Q: What surface of the target, a bacterial SnoaL-like domain-containing protein, does this minibinder cover?
The target sequence: MRFACPISAGRFLESYGAPGLDSPRKNVVRRYIDGFNRLDEAQVKSCLSESMRWTLFGHFQITGKSKQHKQINGLPDCEGPPRITIRHLVEEGETIMAELFCELDRKDGSVMRLAMAEVYIFEDDLIAERRAFATPLVENAFR
The starting binder: MSKAEKYLEEYLDEVEEYAEKTGDKQLKKLVKSVQKLMKEGNLSDEEFQRKFQKIVQKFVDDIDSDEESEDNFFENFAHLMRIIFLVMEYLMSQ

Folding the sequences together gives this model.
């Protein structure tokens, strides 16, 4: 009986490619990204280790804890949440690599599109490090 | 003026207006520094990126250490992320 099976018990019984069977860490990444898409600060912070370190390569590194995710993106007056799509998640030990696609609305009705790759290093089931790569997809980026 | 440059300038103006209305000194410094950098002529892309990276890291360091910025940290960071993406788009349109 599928509806009577607890989530943890169902995962023991669903081994190959079954719907709903993902690693705990992949599910943390999904919850993390969903938090950004819904502007849910508490959900985003629930995925993070207290020692969280964030690097956006070529731009900055944050070594402060918890502060970086109190409130999600955008101007109050104009642009709304991102739309981040997870393309792939790949897990090796305590590392998850994510291929992401992101859309950001502009005031004129056009959309900024970005390809992103992020590497998450876990401590237990919390993200302790985020290594981010991002590039806008301009007219000639992949021609 | 390219579309990418227009988008960046318009967003910087909007964030500046927001920073002035809310009294957000750190966000205002960020916006002004980027605007000044855009007005510097004859910079190679590498020189622009190096200077921009320094502006960005300083802002991050300042808001991380500033007690008055603590309540606005995530919002300021969201504005920073959008500015970074707009600058990247601007540089790619050159």
């Amino acid at each position: 009986m599928r509806f009577a099976c607890p989530i943890s018990a169902g995962r023991f019984l669903e081994s190959y490619g079954a719907p709903g069977l993902d690693s705990p860490r992949k599910n943390v990444v999904r919850r993390y990204i969903d938090g950004f898409n819904r502007l849910d600060e508490a959900q985003v912070k629930s995925c993070l280790s207290e020692s969280m370190r964030w690097t956006l390569f070529g731009h900055f590194q944050i070594t402060g804890k918890s502060k970086q995710h109190k409130q999600i993106n955008g101007l109050p007056d104009c642009e709304g949440p991102p739309r981040i799509t997870i393309r792939h998640l790949v897990e090796e030990g305590e590392t998850i690599m994510a291929e992401l696609f992101c859309e950001l609305d502009r005031k004129d009705g056009s959309v900024m599109r970005l390809a992103m790759a992020e590497v998450y290093i876990f401590e237990d089931d919390l993200i302790a490090e985020r290594r981010a790569f991002a590039t806008p997809l301009v007219e000639n980026a992949f021609r | 003026m390219s579309k990418a440059e227009k988008y960046l300038e318009e967003y910087l103006d909007e964030v500046e207006e927001y920073a002035e209305k809310t009294g957000d000194k750190q966000l205002k410094k960020l916006v002004k520094s980027v605007q000044k950098l855009m007005k510097e002529g004859n910079l190679s892309d590498e020189e622009f990126q190096r200077k921009f990276q320094k502006i960005v890291q300083k802002f991050v360091d300042d808001i991380d250490s500033d007690e008055e910025s603590e309540d606005n940290f995530f919002e300021n960071f969201a504005h920073l992320m959008r500015i970074i993406f707009l600058v990247m788009e601007y540089l790619m349109s050159q």

A: It covers strands bearing aromatic and aliphatic side chains, including the target's W54, F60, I62 and M112, bordered by loops with charged residues such as E79, R106 and K107. The binder's fourth helix supplies most contacts, flanked by its first and third. Every structure and outcome here is computed, with nothing measured in a laboratory.

Q: With the starting design as the template, what does D64A/H79L do?

A: It is predicted to strengthen binding and becomes the template. In the third helix, D64's backbone hydrogen bond to target K67 gives way to A64 packing on target I62. In the fourth, H79 only grazes the target, whereas L79 rests against its P76 and E79. Added nonpolar contact may explain the gain, though neither substitution is tested alone.

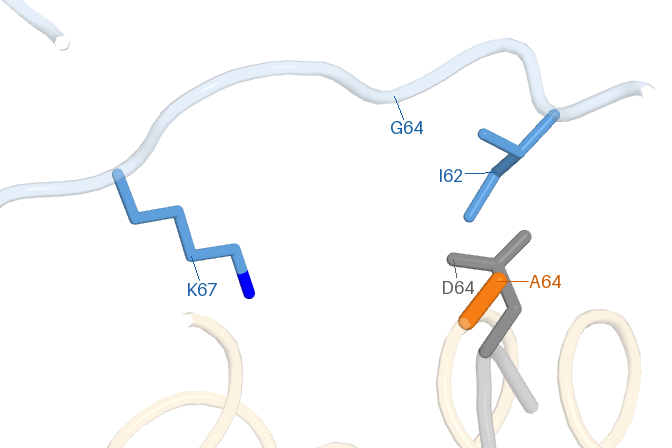
D64A beside target I62, G64 and K67, with the old side chain gray, the new one orange and target residues blue. These views use one predicted model apiece and draw its polar contacts as dashes; the description keeps to bonds found in a majority of the models.

Q: What about A78L/L86Y, both in the fourth helix?

A: This variant comes out ahead in the prediction, and both substitutions carry forward. L78 keeps alanine's contact with target L75 and reaches F36 too. Y86 retains target M112 and adds R106. The larger side chains plausibly fill space at the interface, but their contributions cannot be separated.

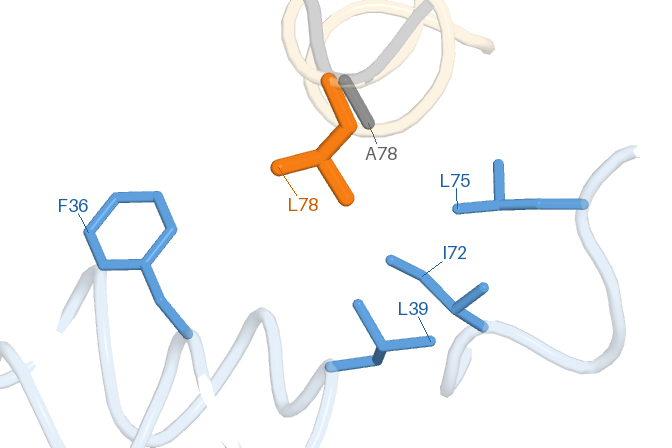
A78L with target F36, L39, I72 and L75.

Q: And Y11L/V56S?

A: Predicted binding is about the same, so the template stays. L11 in the first helix loses tyrosine's contact with target E79, and S56 in the third merely brushes target H59 and F60, where valine packed. Those contacts appear dispensable.

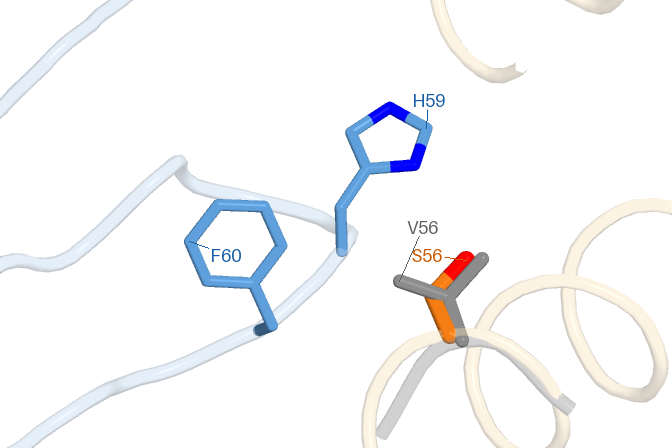
V56S with target H59 and F60.

Q: How does E14D/M92Q fare?

A: It comes out level and is not kept. The shorter D14 preserves the salt bridge to target K107. Near the binder's C terminus, Q92 lies on target P136 and V138 as methionine did, adding a hydrogen bond to T135 without evident benefit.

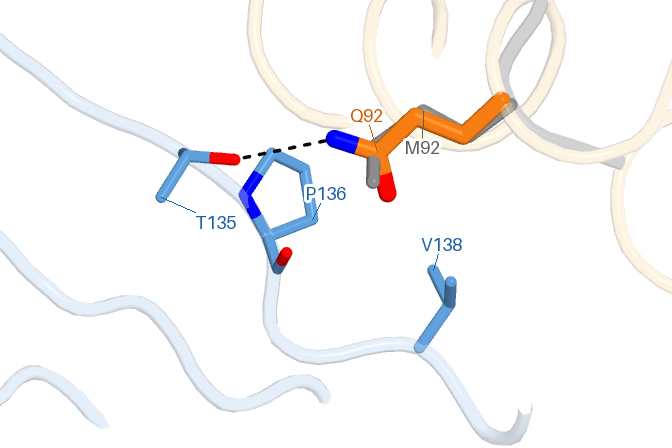
M92Q with target T135, P136 and V138.

Q: What happens with Y7H/N72S?

A: The prediction hardly moves, and the template stands. In the first helix, H7 still touches target R106 and hydrogen-bonds to D108, but loses tyrosine's bond to S110. The binder's loop residue 72 gives up only a glancing contact with target K70.

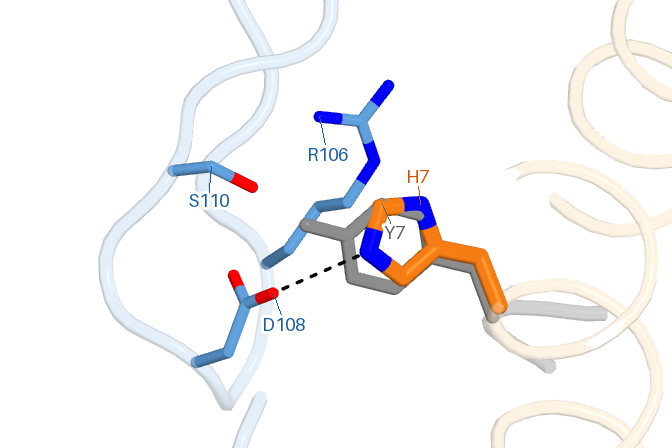
Y7H with target R106, D108 and S110.

Q: Suppose Y11L/E14D are paired?

A: They tie with the template and are set aside. Leucine only skims target C78 and E79, while aspartate holds the salt bridge to target K107, suggesting that either acidic side chain serves.

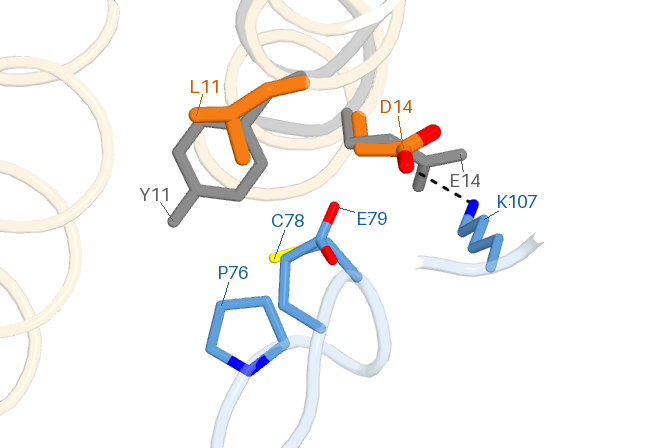
Y11L/E14D with target P76, C78, E79 and K107.

Q: What does E75I/M81L do in the fourth helix?

A: It leaves predicted binding essentially unchanged and is dropped. I75 keeps target L75 but loses I72, and L81 keeps target F60 but loses L56. This modest loss of packing seems tolerated.

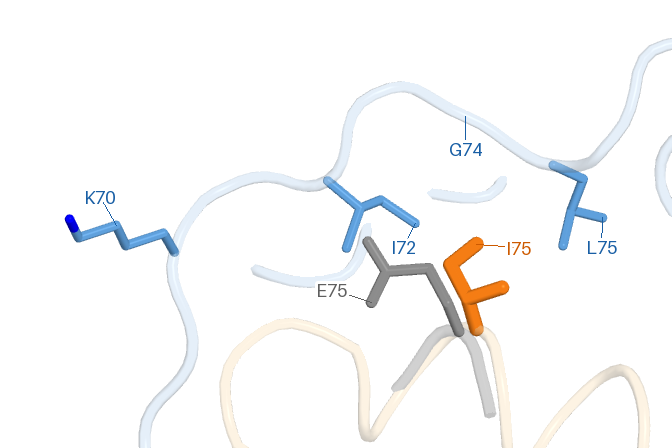
E75I with target K70, I72, G74 and L75.

Q: And Y7Q/F52T, which replaces aromatic rings with polar groups?

A: The variant is neither ahead nor behind, so the template remains. Q7 maintains contact with target R106 and the hydrogen bond to D108. T52, in the third helix, no longer reaches target H59. Neither ring seems essential.

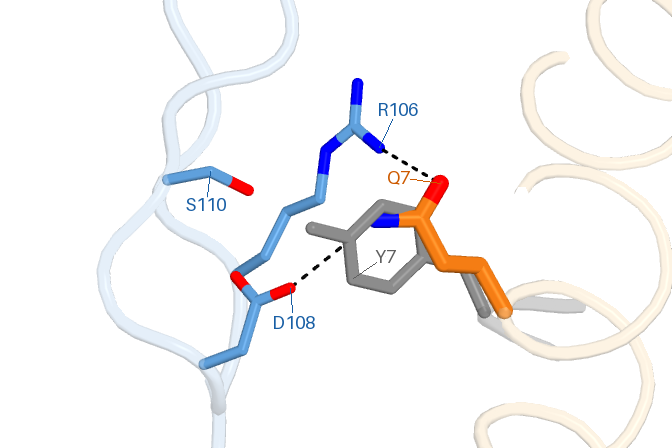
Y7Q with target R106, D108 and S110.

Q: What comes of E14D/F77M?

A: Binding is predicted to strengthen, making this the template. D14 keeps its salt bridge to target K107, and M77 in the fourth helix sits against target W54 and F60, as phenylalanine did. Elsewhere, binder Y18, A64 and F73 gain contacts. Since E14D appears in earlier neutral variants, flexible methionine may be helping the helix settle, but F77M is not isolated.

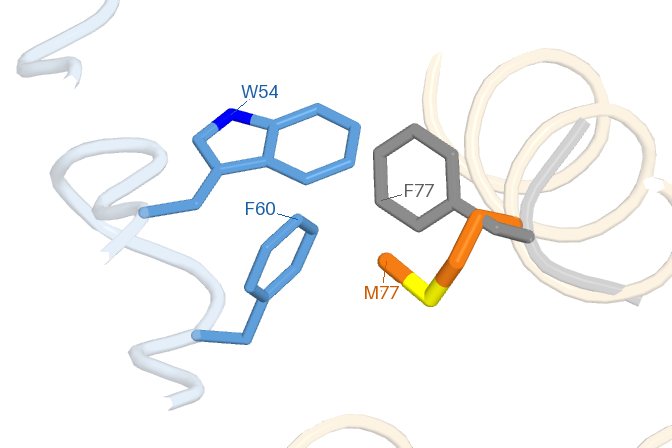
F77M with target W54 and F60.

Q: How about E75K/M77D?

A: It is predicted to weaken binding and is discarded. K75 removes a like-charge pairing with target E41 but loses target L75. D77 forms a salt bridge with target R130, yet trades F60 for F36 while staying beside W54. Burying a charge among aromatic rings probably costs more than the bridge repays, although E75K may contribute.

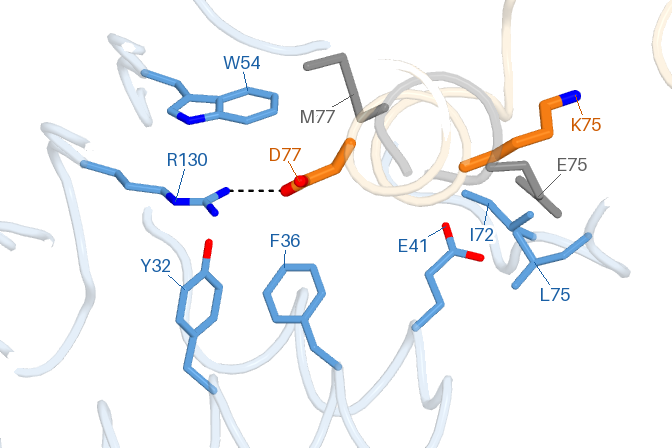
E75K/M77D with target F36, E41, W54, I72, L75 and R130.

Q: What is the effect of Q57L/Y86M?

A: There is little predicted difference, and the template holds. In the third helix, L57 loses glutamine's hydrogen bond to the backbone of target Q61 and most contact with F60. M86 keeps target M112 but not R106. New contacts from binder Q53 and I63 may compensate.

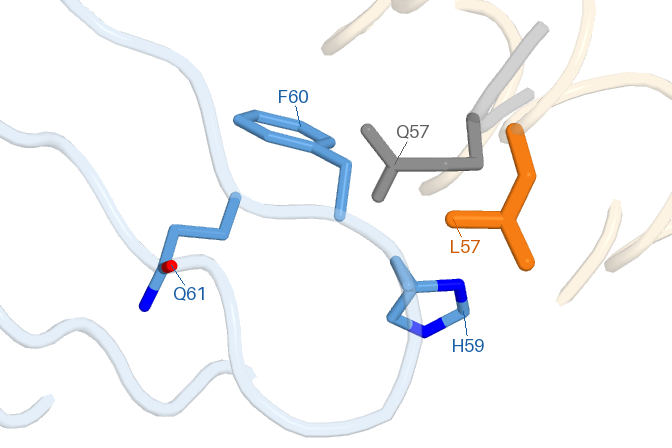
Q57L with target H59, F60 and Q61.

Q: And Y7F/F73L?

A: This pair finishes on a par with the template and is not adopted. Lacking the hydroxyl, F7 rests on target R106 and D108 without hydrogen bonds, so those bonds look optional. L73, early in the fourth helix, loses target S66 and only grazes I62.

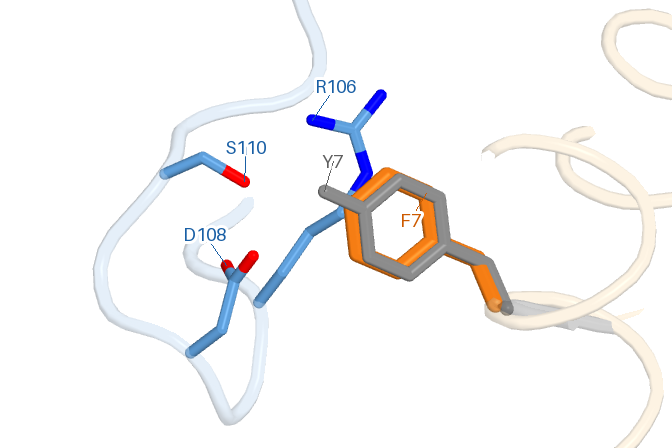
Y7F with target R106, D108 and S110.

Q: Where does L78A/R82Y land?

A: It comes out behind in the prediction, leaving the template in place. A78 cannot reach target F36. Y82, midway along the fourth helix, preserves arginine's packing on target E79 and L104 and its hydrogen bond to the G80 backbone, but cannot form the salt bridge with E79. Either loss could be responsible.

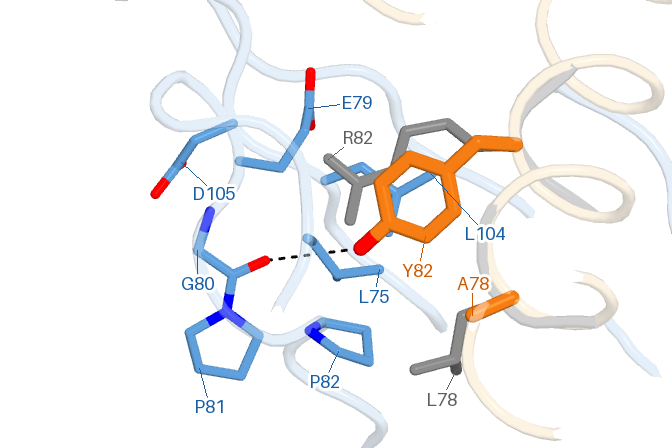
L78A/R82Y with target L75, E79, G80 and L104.

Q: What about Y7W/F52M?

A: Predicted binding holds steady, and so does the template. W7 touches target R106 and hydrogen-bonds to D108, though not S110, while M52 loses target H59. Both positions again appear permissive.

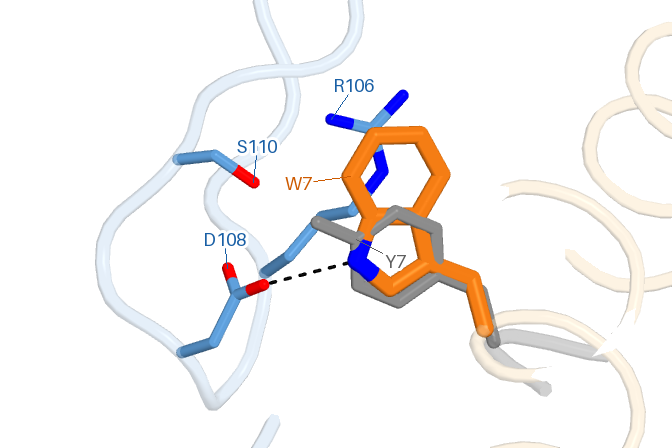
Y7W with target R106, D108 and S110.

Q: How does V60M/D71H compare?

A: It comes out about even and is left behind. From the third helix, M60 adds target W54 to valine's partners F60 and I62, but binder M77 loses target F60, perhaps offsetting that gain. Binder loop position 71 makes only faint contacts either way.

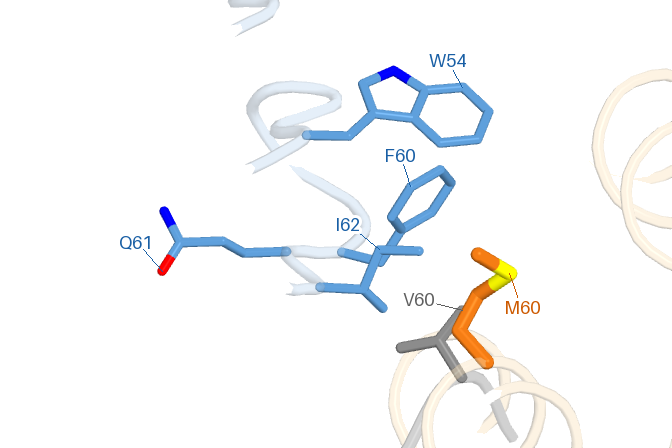
V60M with target W54, F60, Q61 and I62.

Q: What does D61S/M77S do?

A: The prediction is for weaker binding, so the template is retained. S77 still touches target W54 but no longer F60. S61, in the third helix, gives up only a marginal contact with target Q61. The likelier cause is therefore a small polar residue at 77 leaving the aromatic patch underfilled.

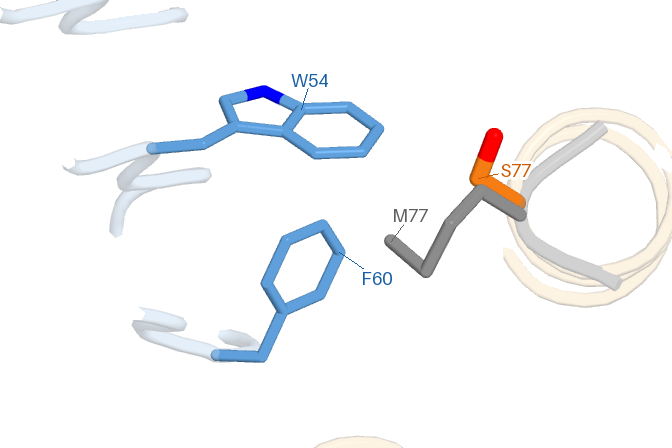
M77S with target W54 and F60.

Q: And F74Y/R82I?

A: This variant falls behind in the prediction and is not kept. Binder F74 nestles among target F36, L39, E41, V44 and I72, whereas Y74 retains just E41 and V44, perhaps because its hydroxyl suits that largely nonpolar pocket poorly. I82 loses the salt bridge to target E79, the hydrogen bond to the G80 backbone and the packing on L104. Both substitutions could contribute.

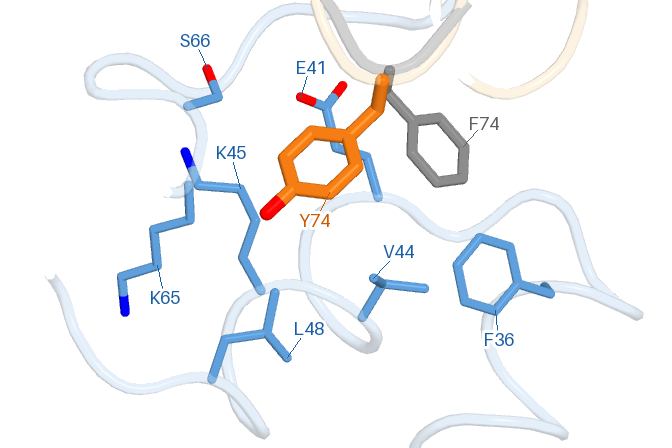
F74Y with target F36, E41, V44, L48 and S66.

Q: Which design is best overall?

A: The template carrying E14D/D64A/F77M/A78L/H79L/L86Y comes out far ahead of the start in the prediction, with a confidently modelled interface.
Its sequence: MSKAEKYLEEYLDDVEEYAEKTGDKQLKKLVKSVQKLMKEGNLSDEEFQRKFQKIVQKFVDDIASDEESEDNFFENMLLLMRIIFYVMEYLMSQ

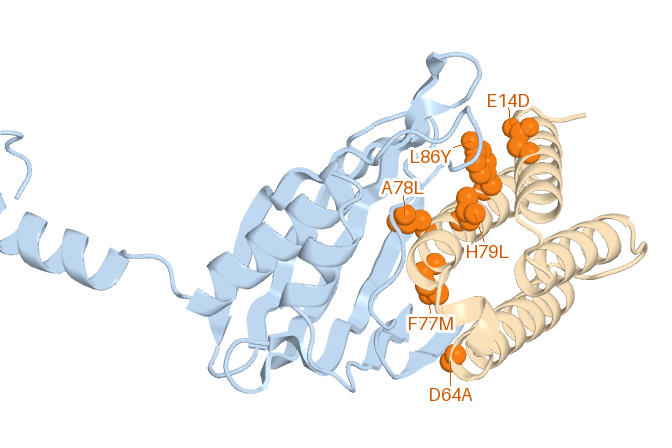
The final complex, with the target pale blue, the binder pale orange and side chains that differ from the start as orange spheres.

Q: What does this target want from a binder?

A: The predictions favor a largely nonpolar face on the fourth helix: phenylalanine at 74 in the pocket around target F36, methionine at 77 against target W54 and F60, and leucines at 78 and 79 by target F36 and P76. Binder M81, I84, F85 and M88 extend that face over the strands, though only 81 is varied here. A64 and Y86 arrive in improved variants, without individual proof of benefit.

Around the nonpolar patch, the favored design pairs charges: arginine at 82 with target E79, and an acid at 14 with target K107. Binder positions 7, 11 and 52 tolerate varied side chains. With the caveat that all substitutions come in pairs, the predictions argue against small polar or charged residues at 77, shrinking 78, adding a hydroxyl at 74, and removing the positive charge at 82.